Substitutions in an antibody Fv modelled against an AraC family regulator

The target is an AraC family transcriptional regulator from Desulfosporosinus sp. I2.

Target sequence: MSKYSLIRQFENSLGLSPHQYIINLRVNYAKNLLKGNKSISEIAVESAFYDQSHFIKCFKEYTGVTPKKYKN

Starting Fv, numbered sequentially along each chain: VH: QVQLQQSRAELARPGASVKMSCKASGYTFTDYFMQWVKQRPGQALEWIGYILPEKGKTKNNQKFKDKATLTADKSSSTAYMQLSSLTSDDSAVYYCARVDADNDYWGQGTTLTVSS VL: DIVLTQSPAILSVTPGDSVSLSCRASQSISSYLHWYQQRSHESPRLLITYANSPASGIPSRFSGNGSGTDFTLNINSVETEDFGMYFCQQTFMLPATFGGGTKLEIK

Backbone model:
Amino acid sequence: MSKYSLIRQFENSLGLSPHQYIINLRVNYAKNLLKGNKSISEIAVESAFYDQSHFIKCFKEYTGVTPKKYKN
Amino acid sequence: QVQLQQSRAELARPGASVKMSCKASGYTFTDYFMQWVKQRPGQALEWIGYILPEKGKTKNNQKFKDKATLTADKSSSTAYMQLSSLTSDDSAVYYCARVDADNDYWGQGTTLTVSS
Amino acid sequence: DIVLTQSPAILSVTPGDSVSLSCRASQSISSYLHWYQQRSHESPRLLITYANSPASGIPSRFSGNGSGTDFTLNINSVETEDFGMYFCQQTFMLPATFGGGTKLEIK
């Protein structure tokens, strides 16, 4: 099965591209970490983001709110 | 004003290790990622990895996992990169950088020359 | 790893010309594409962040567009200080790879 066929099959099964699925997993992992006491920068590292700004931008795009607002 | 001051040029032999530094000033060192980038003469930039100095957390490009070790000393606001088992392919300029959403701050680069 | 392919490799122009530099990603990176300038013997400098947002202090003659896989850096009316290397970088997924670069040189 070609890489292209696998990507298309993945998208059809989940409604997401493989990269969108990985972002979904990282953001959901970050949501769980936001319940604890870790800093936003620390969560960005643990969720494999390039820096804090990238984490905040991606999180807001996916969830509609910043990590700070999500944490309450 | 934000400044990143890197250590002097290094000359090393194959098989050795070197440790270069990047001293930060003008901001709270522990609040920001410190990026490391390699550039061989006349070639493109390569992302090595980063460190978040607060707790010493790192992410490394898999290409460099056994080559580069990133550390930081919070008391001196200094990030370090150690390169091990040097070969001629490690001859390059190495930059440290802090990149924000719309700002970037780069060190002046440290040139490493590996020769027999 | 996400591969970024920049074209052309060399672009020879006269000051005053307007040019476009291309960066193509091997897979979608949304808008997580950034452009850097590097003049001879200098550190890189951020020009455009997130495909189309100028970095602080960047002249208006620089602009960017694109999303997904195809990205463009535009320089309207090239000035003599603009000659040098231009690199794209993606930060969508680690490792945060760079393109091979485009050299902008005087004709």
């Amino acid at each position: 099965m070609s890489k292209y066929s696998l990507i298309r099959q993945f998208e059809n099964s989940l409604g997401l591209s493989p990269h969108q699925y990985i972002i979904n997993l990282r953001v959901n992992y970050a949501k769980n970490l936001l319940k604890g006491n870790k800093s936003i920068s620390e969560i960005a590292v643990e969720s494999a983001f390039y820096d804090q700004s990238h984490f905040i931008k991606c999180f807001k795009e996916y969830t509609g709110v910043t990590p700070k607002k999500y944490k309450n | 004003q934000v400044q990143l001051q890197q250590s002097r040029a290094e000359l090393a032999r194959p098989g050795a290790s070197v440790k270069m530094s990047c001293k930060a000033s003008g901001y709270t060192f522990t609040d920001y990622f410190m990026q490391w980038v390699k550039q061989r003469p006349g070639q493109a930039l390569e992302w090595i990895g980063y460190i978040l100095p607060e707790k010493g957390k790192t992410k490394n490009n898999q290409k460099f996992k056994d080559k580069a070790t990133l550390t930081a000393d919070k008391s001196s606001s200094t990030a370090y990169m150690q390169l091990s088992s040097l070969t001629s392919d490690d001859s390059a300029v190495y930059y440290c950088a802090r990149v924000d959403a719309d700002n970037d701050y780069w060190g002046q680069g440290t040139t490493l020359t590996v020769s027999s | 790893d996400i591969v970024l392919t920049q074209s052309p490799a060399i672009l020879s122009v006269t000051p005053g010309d307007s040019v476009s530099l291309s960066c193509r990603a091997s897979q979608s990176i949304s808008s997580y594409l950034h452009w850097y300038q590097q003049r001879s013997h200098e550190s890189p400098r951020l020009l455009i962040t997130y495909a189309n947002s100028p970095a602080s202090g960047i002249p208006s003659r620089f602009s960017g567009n694109g999303s997904g896989t195809d990205f463009t850096l535009n320089i309207n009316s090239v000035e003599t200080e603009d000659f040098g290397m231009y690199f794209c970088q993606q930060t969508f997924m680690l490792p945060a790879t760079f393109g091979g670069g485009t050299k902008l040189e005087i004709k």

All structures and outcomes described here are computational predictions, and none has been checked by experiment.

The first trial, light p.Thr91Ile, scores about level with the starting design, which remains the baseline. Isoleucine lies against target Tyr50 and His54 as threonine does, but lacks its hydrogen bond to His54. Other bonds to His54 also disappear, perhaps offset by new contacts with target His19, Tyr50 and Cys58.

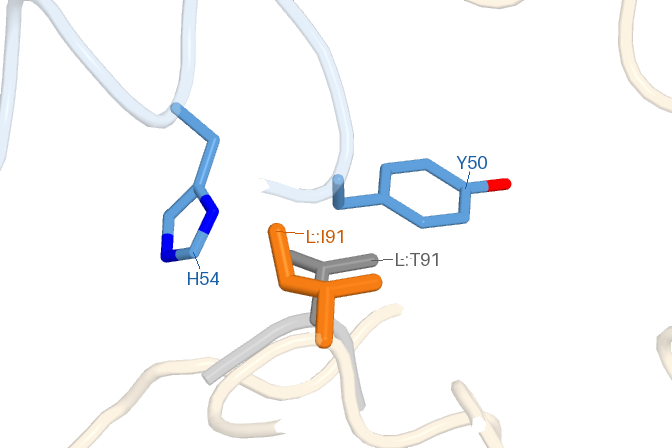
Light p.Thr91Ile, with the old side chain in gray, the new one in orange, and target Tyr50 and His54 in blue. Here and below, any dashes link polar atoms that lie close in one sampled model; the discussion ignores those that don't recur across predictions.

With heavy p.Tyr50Arg/light p.Phe92Ala, the modelled interface deteriorates sharply. In the baseline, heavy Tyr50 rests on target Val45, Phe49 and Tyr50, while light Phe92 covers target His19 and Ile23. The variant cannot be placed reliably on the target, so the loss of aromatic packing is only a plausible cause.

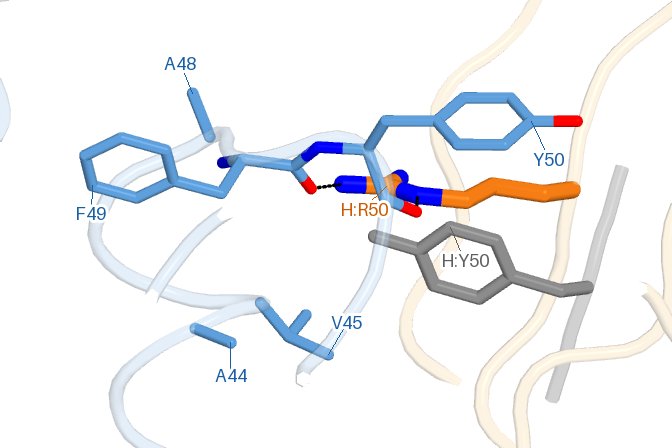
Heavy p.Tyr50Arg beside target Val45, Phe49 and Tyr50.

Heavy p.Lys57Tyr/p.Lys59Tyr is inferior by the score. Heavy Tyr57 preserves the lysine's packing but not its salt bridges to target Glu42 and Glu46, and heavy Tyr59 keeps target Ala48 but loses Val45. This acidic patch probably prefers a positive partner, and a new salt bridge from heavy Lys55 to target Glu42 does not appear to compensate.

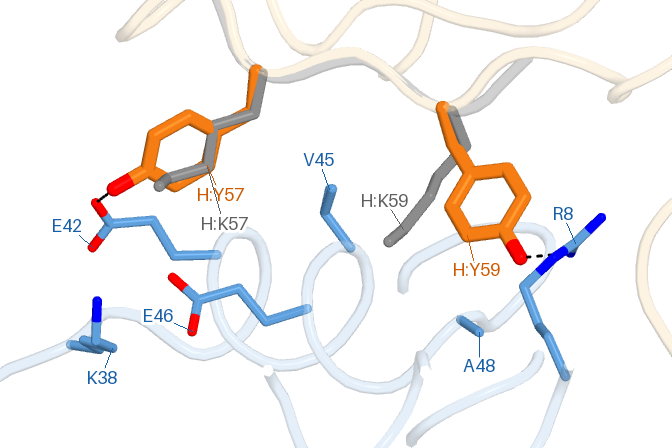
Heavy p.Lys57Tyr/p.Lys59Tyr near target Glu42, Val45, Glu46 and Ala48, with the old binder superimposed on the new pose.

Light p.Ser30Gly is superior by the score and becomes the baseline. Serine has no persistent target contact, glycine only grazes target His19, and light His34 loses its hydrogen bond to target His54. These contacts do not explain the gain, although glycine may ease the loop's backbone conformation.

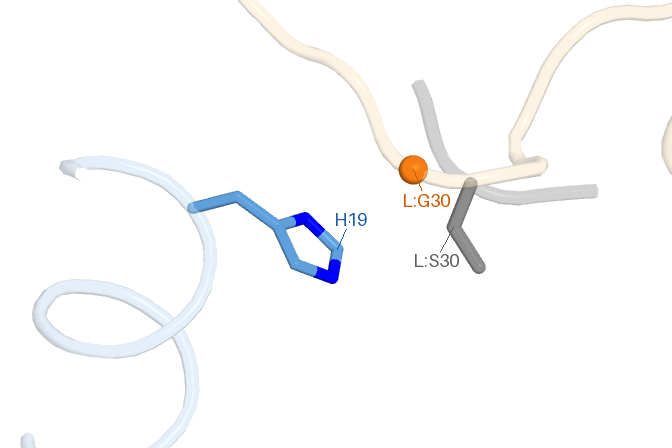
Light p.Ser30Gly beside target His19.

The modelled interface improves with light p.Ser28Asp/p.Thr91Ile, and both substitutions are carried forward. Where serine merely brushes target His19, aspartate meets Pro18 and His19 and hydrogen bonds to the histidine's backbone and side chain. Light Ile91 bonds to target His54 through its backbone, and heavy Asp100 gains a bond to target Ser53. The first trial suggests that the aspartate matters more, but it is never tried alone.

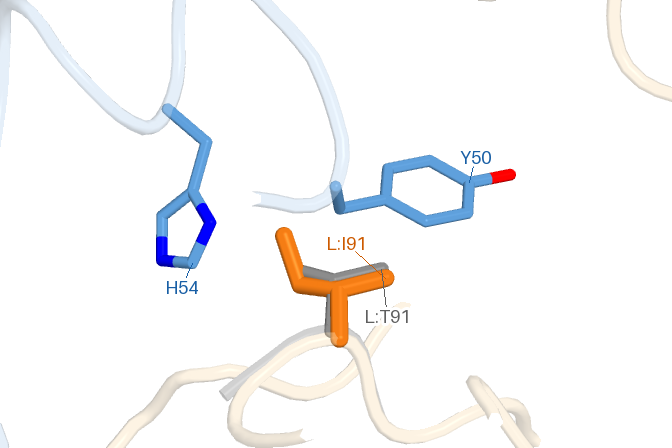
Light p.Thr91Ile with target Tyr50 and His54.

Heavy p.Phe33Trp/light p.Ile91Arg is far inferior by the score. Tryptophan gains a hydrogen bond to the backbone of target Ser41 but gives up phenylalanine's contacts with target Ala44, Tyr50 and Asp51. Arginine keeps target Tyr50 and loses His54. Either larger side chain may fit poorly around target Tyr50.

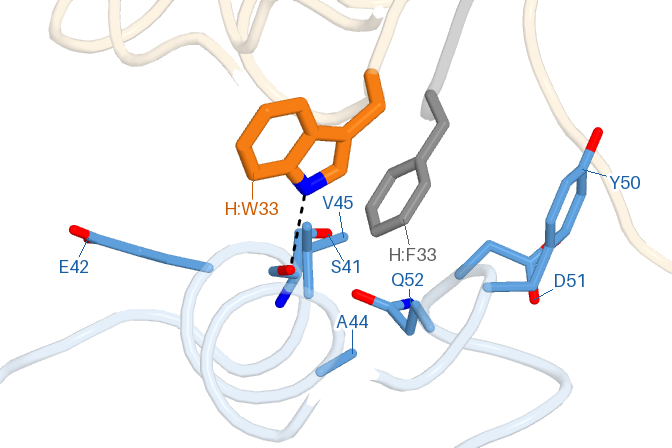
Heavy p.Phe33Trp among target Ser41, Ala44, Val45, Tyr50 and Asp51.

Under heavy p.Asp100Leu/light p.Gln89Arg, the modelled interface deteriorates greatly. Leucine cannot reproduce the aspartate's hydrogen bond to target Ser53. Arginine retains glutamine's bond and packing with target Tyr50 but brings a charge beside that ring. Either substitution could be responsible.

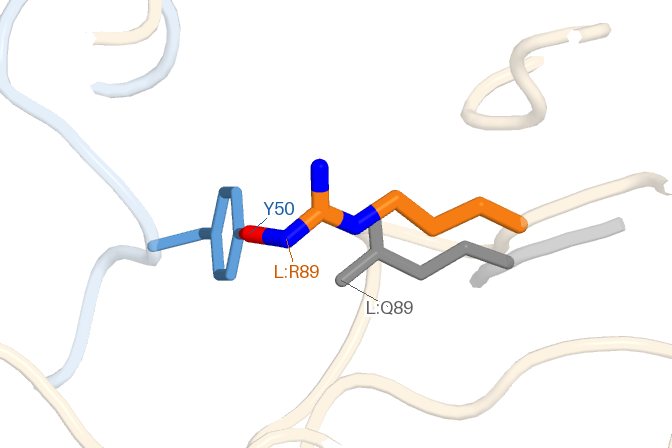
Light p.Gln89Arg beside target Tyr50.

Heavy p.Asp100Phe/light p.Phe92Tyr proves inferior by the score. Heavy Phe100 exchanges the hydrogen bond to target Ser53 for packing against Gln52 and Ser53. Light Tyr92 contacts target His19, Ile22, Ile23 and Arg26 just as phenylalanine does, although its neighbours in the loop lose contacts.

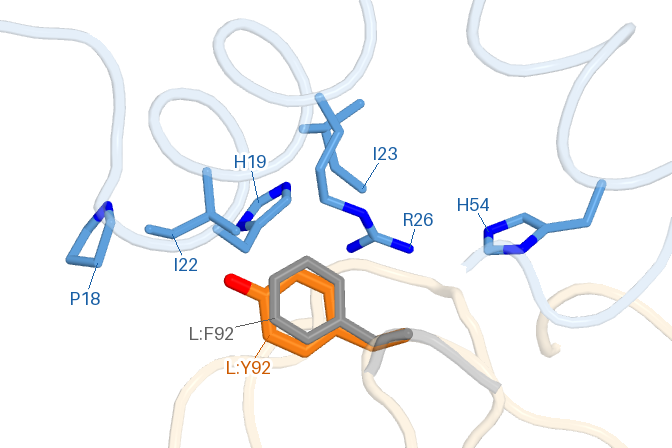
Light p.Phe92Tyr with target His19, Ile22, Ile23 and Arg26.

Heavy p.Tyr32Trp leaves the score essentially unchanged and is not retained. Tyrosine makes no lasting contact and tryptophan only skims target Ser53, suggesting a peripheral position. The bonds from heavy Asp100 to target Ser53 and from light Tyr32 to target Glu61 disappear without evident cost.

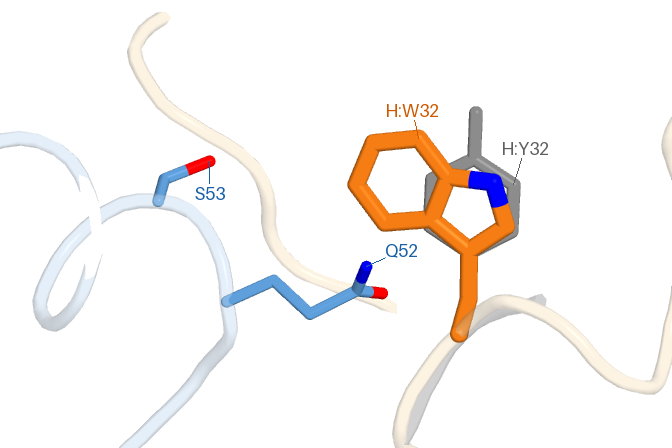
Heavy p.Tyr32Trp near target Gln52 and Ser53.

Light p.Ile91Leu makes the design far inferior by the score. The two isomers have the same contacts with target Tyr50 and His54, so the direct interactions offer no explanation. Elsewhere, heavy Tyr50 loses packing with target Phe49, heavy Asp100 its bond to target Ser53, and light Leu94 its contact with target Tyr50. The different branching may disturb the wider fit.

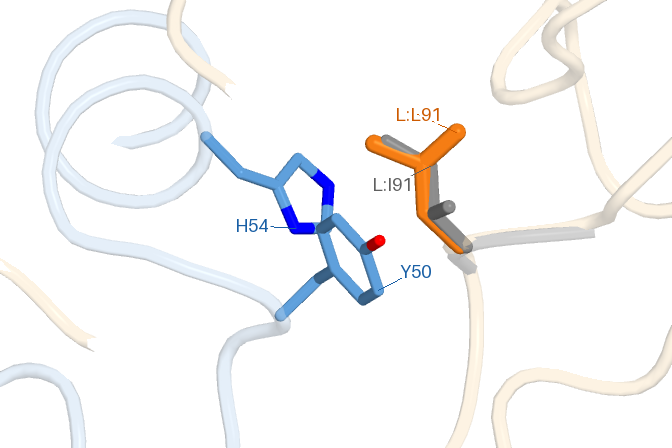
Light p.Ile91Leu beside target Tyr50 and His54.

After heavy p.Lys55Asn/light p.Ser53Gln, the score is much the same and the baseline stands. Asparagine replaces packing against target Glu42 with a hydrogen bond, while glutamine just reaches target Lys57 from a position previously out of contact. Both sites seem tolerant of these polar replacements.

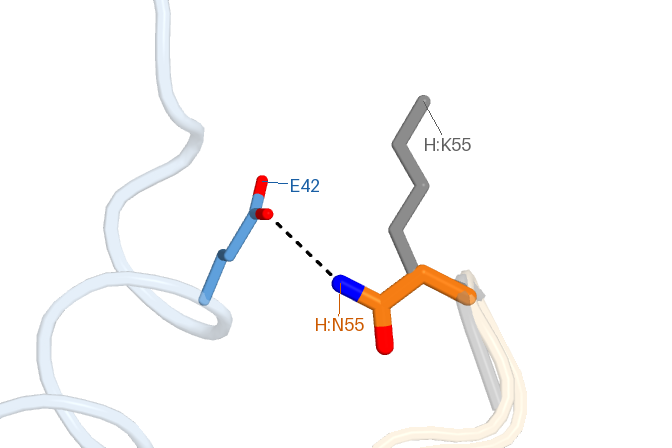
Heavy p.Lys55Asn beside target Glu42.

The modelled interface deteriorates severely with heavy p.Asp31Asn/light p.Tyr32Val. Heavy residue 31 has only marginal contacts in either form. Light Tyr32 spans target Ile23, His54 and Cys58 and hydrogen bonds to Glu61, whereas valine reaches only His54. The shortened side chain is the likelier cause, though the trial does not isolate it.

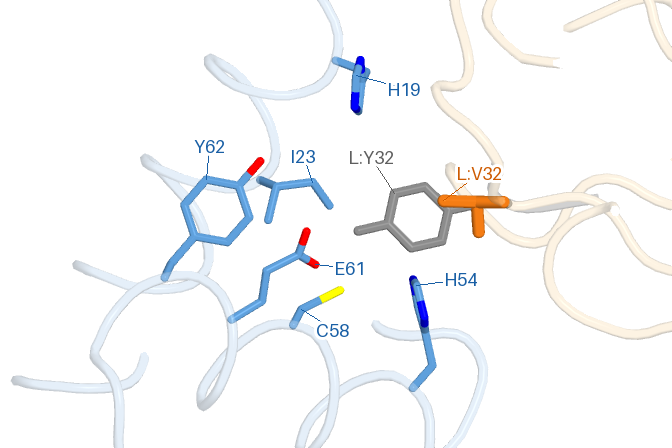
Light p.Tyr32Val among target Ile23, His54, Cys58 and Glu61.

Heavy p.Asp100Ser/light p.Tyr50Ser is greatly inferior by the score. Heavy Ser100 only brushes target Asp51 and Ser53, forfeiting the hydrogen bond to the latter, and light Ser50 loses the tyrosine's packing against target Lys57. Both serines appear too short to maintain the original interactions, but their separate costs are unknown.

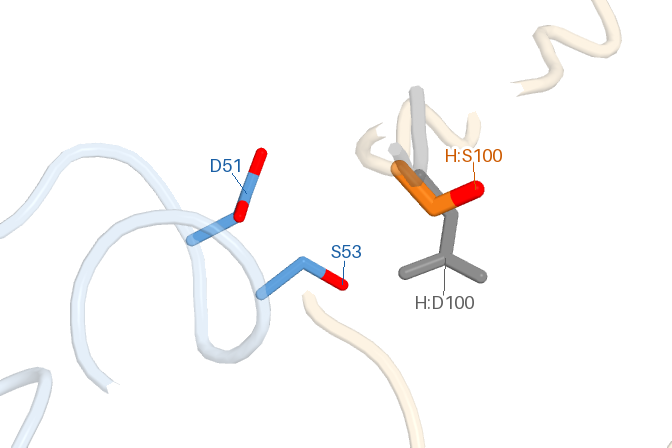
Heavy p.Asp100Ser near target Asp51 and Ser53.

On its own, light p.Phe92Tyr scores level with the baseline and is not adopted. Either ring covers target His19, Ile22 and Ile23, and the backbone bond to target Arg26 persists. The earlier decline with this substitution therefore probably stems from its partner, heavy p.Asp100Phe, or from their combination.

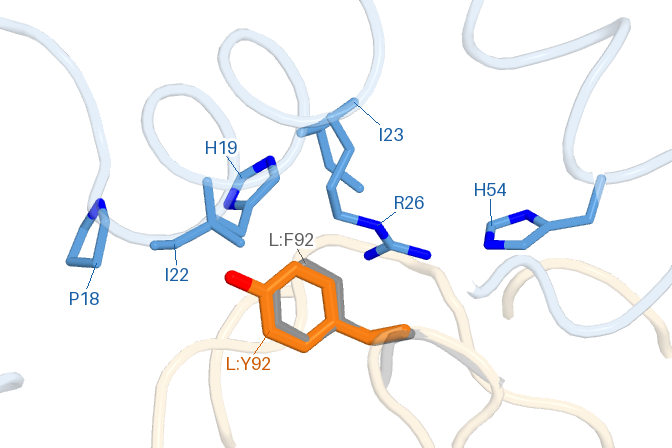
Light p.Phe92Tyr beside target His19, Ile22, Ile23 and Arg26.

With light p.Tyr32Glu the modelled interface improves, giving a new baseline. Glutamate abandons the tyrosine's contacts with target Ile23, Cys58 and Glu61, instead lying against His19 and hydrogen bonding to both His19 and His54. A carboxylate is a good acceptor for histidine, and this bridge seems to outweigh the lost packing and the bonds that light Asp28 and Ile91 give up to the same histidines.

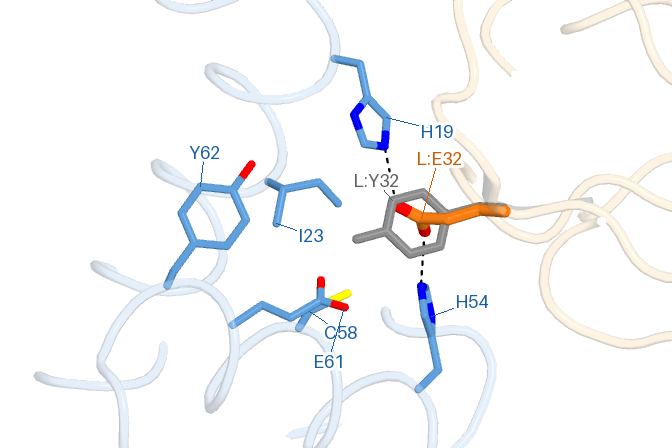
Light p.Tyr32Glu among target His19, Ile23, His54 and Glu61.

Heavy p.Glu54Lys makes no appreciable difference to the score and is set aside. Glutamate's hydrogen bond to target Ser39 gives way to glancing contacts with Ser39 and Ser41. Neither that bond nor the sign of the charge appears important here.

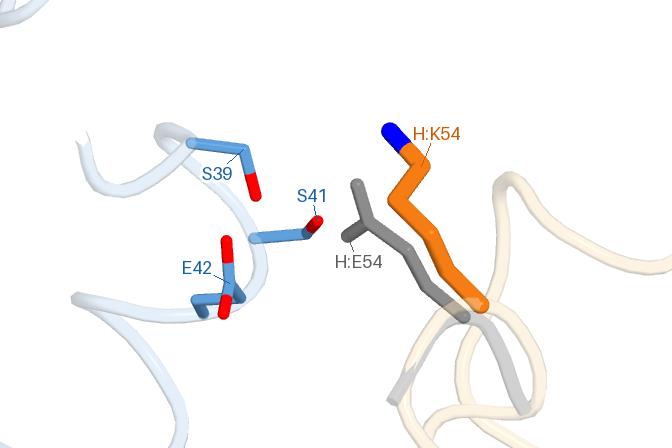
Heavy p.Glu54Lys near target Ser39, Ser41 and Glu42.

For light p.Phe92His, the score holds steady and the baseline is kept. Histidine preserves the packing against target His19, Ile22 and Ile23 and the backbone bond to Arg26, while a hydrogen bond to His19 passes from light Glu32 to light Asp28. The position seems to accept several kinds of aromatic ring.

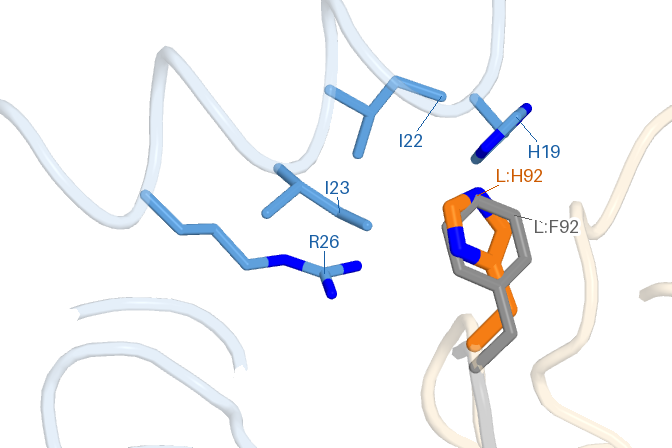
Light p.Phe92His with target His19, Ile22, Ile23 and Arg26.

Light p.Glu32Arg is far inferior by the score. Arginine lies along target Ile23 and His54 and forms a salt bridge with Glu61, but loses glutamate's hydrogen bonds to His19 and His54. Pairing with the histidines apparently counts for more than reaching Glu61, and a positive charge may be unfavourable beside them.

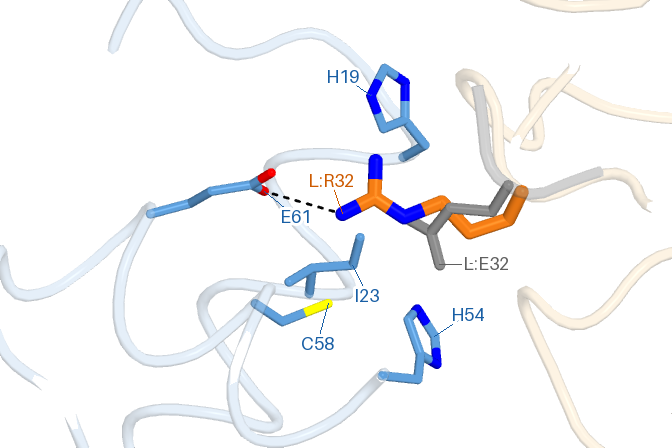
Light p.Glu32Arg among target His19, Ile23, His54 and Glu61.

The best design overall carries light p.Ser28Asp/p.Ser30Gly/p.Tyr32Glu/p.Thr91Ile with an unaltered heavy chain. It is far superior to the starting Fv by the score, and its interface is predicted with confidence.

Final sequence: VH: QVQLQQSRAELARPGASVKMSCKASGYTFTDYFMQWVKQRPGQALEWIGYILPEKGKTKNNQKFKDKATLTADKSSSTAYMQLSSLTSDDSAVYYCARVDADNDYWGQGTTLTVSS VL: DIVLTQSPAILSVTPGDSVSLSCRASQDIGSELHWYQQRSHESPRLLITYANSPASGIPSRFSGNGSGTDFTLNINSVETEDFGMYFCQQIFMLPATFGGGTKLEIK

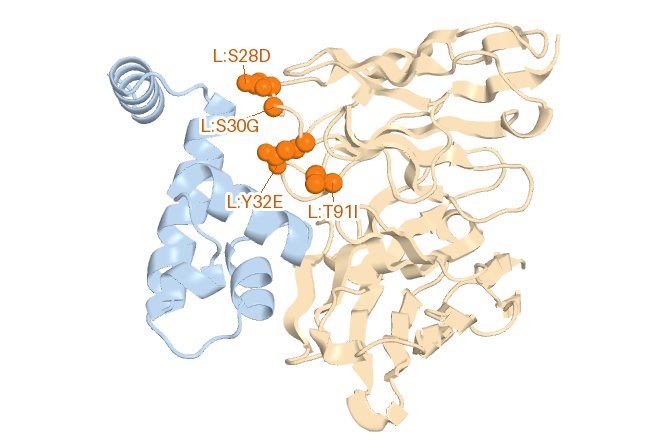
The final complex, with the target in pale blue, the binder in pale orange, and side chains that differ from the start as orange spheres.

Against this target, the predictions favour a binder that encloses target Tyr50 and offers acidic side chains to target His19 and His54. Heavy Phe33, Gln35 and Tyr50 and light Gln89, Ile91, Leu94 and Ala96 surround the tyrosine with hydrophobic packing and neutral hydrogen bonds. The first light chain loop fares best with Asp28, Gly30 and Glu32. Light position 92 suits a ring over target His19, Ile22 and Ile23, whether phenylalanine, tyrosine or histidine. On the less direct evidence of paired substitutions, the models also favour keeping heavy Lys57 beside target Glu42 and Glu46, heavy Asp100 near target Ser53, and light Tyr50 against target Lys57. Heavy positions 32, 54 and 55 and light position 53 tolerate the replacements tried. The predictions argue most clearly against leucine at light 91 and arginine at light 32, and more tentatively against shrinking the interface aromatics to alanine, serine or valine, or crowding target Tyr50 with larger or positively charged side chains.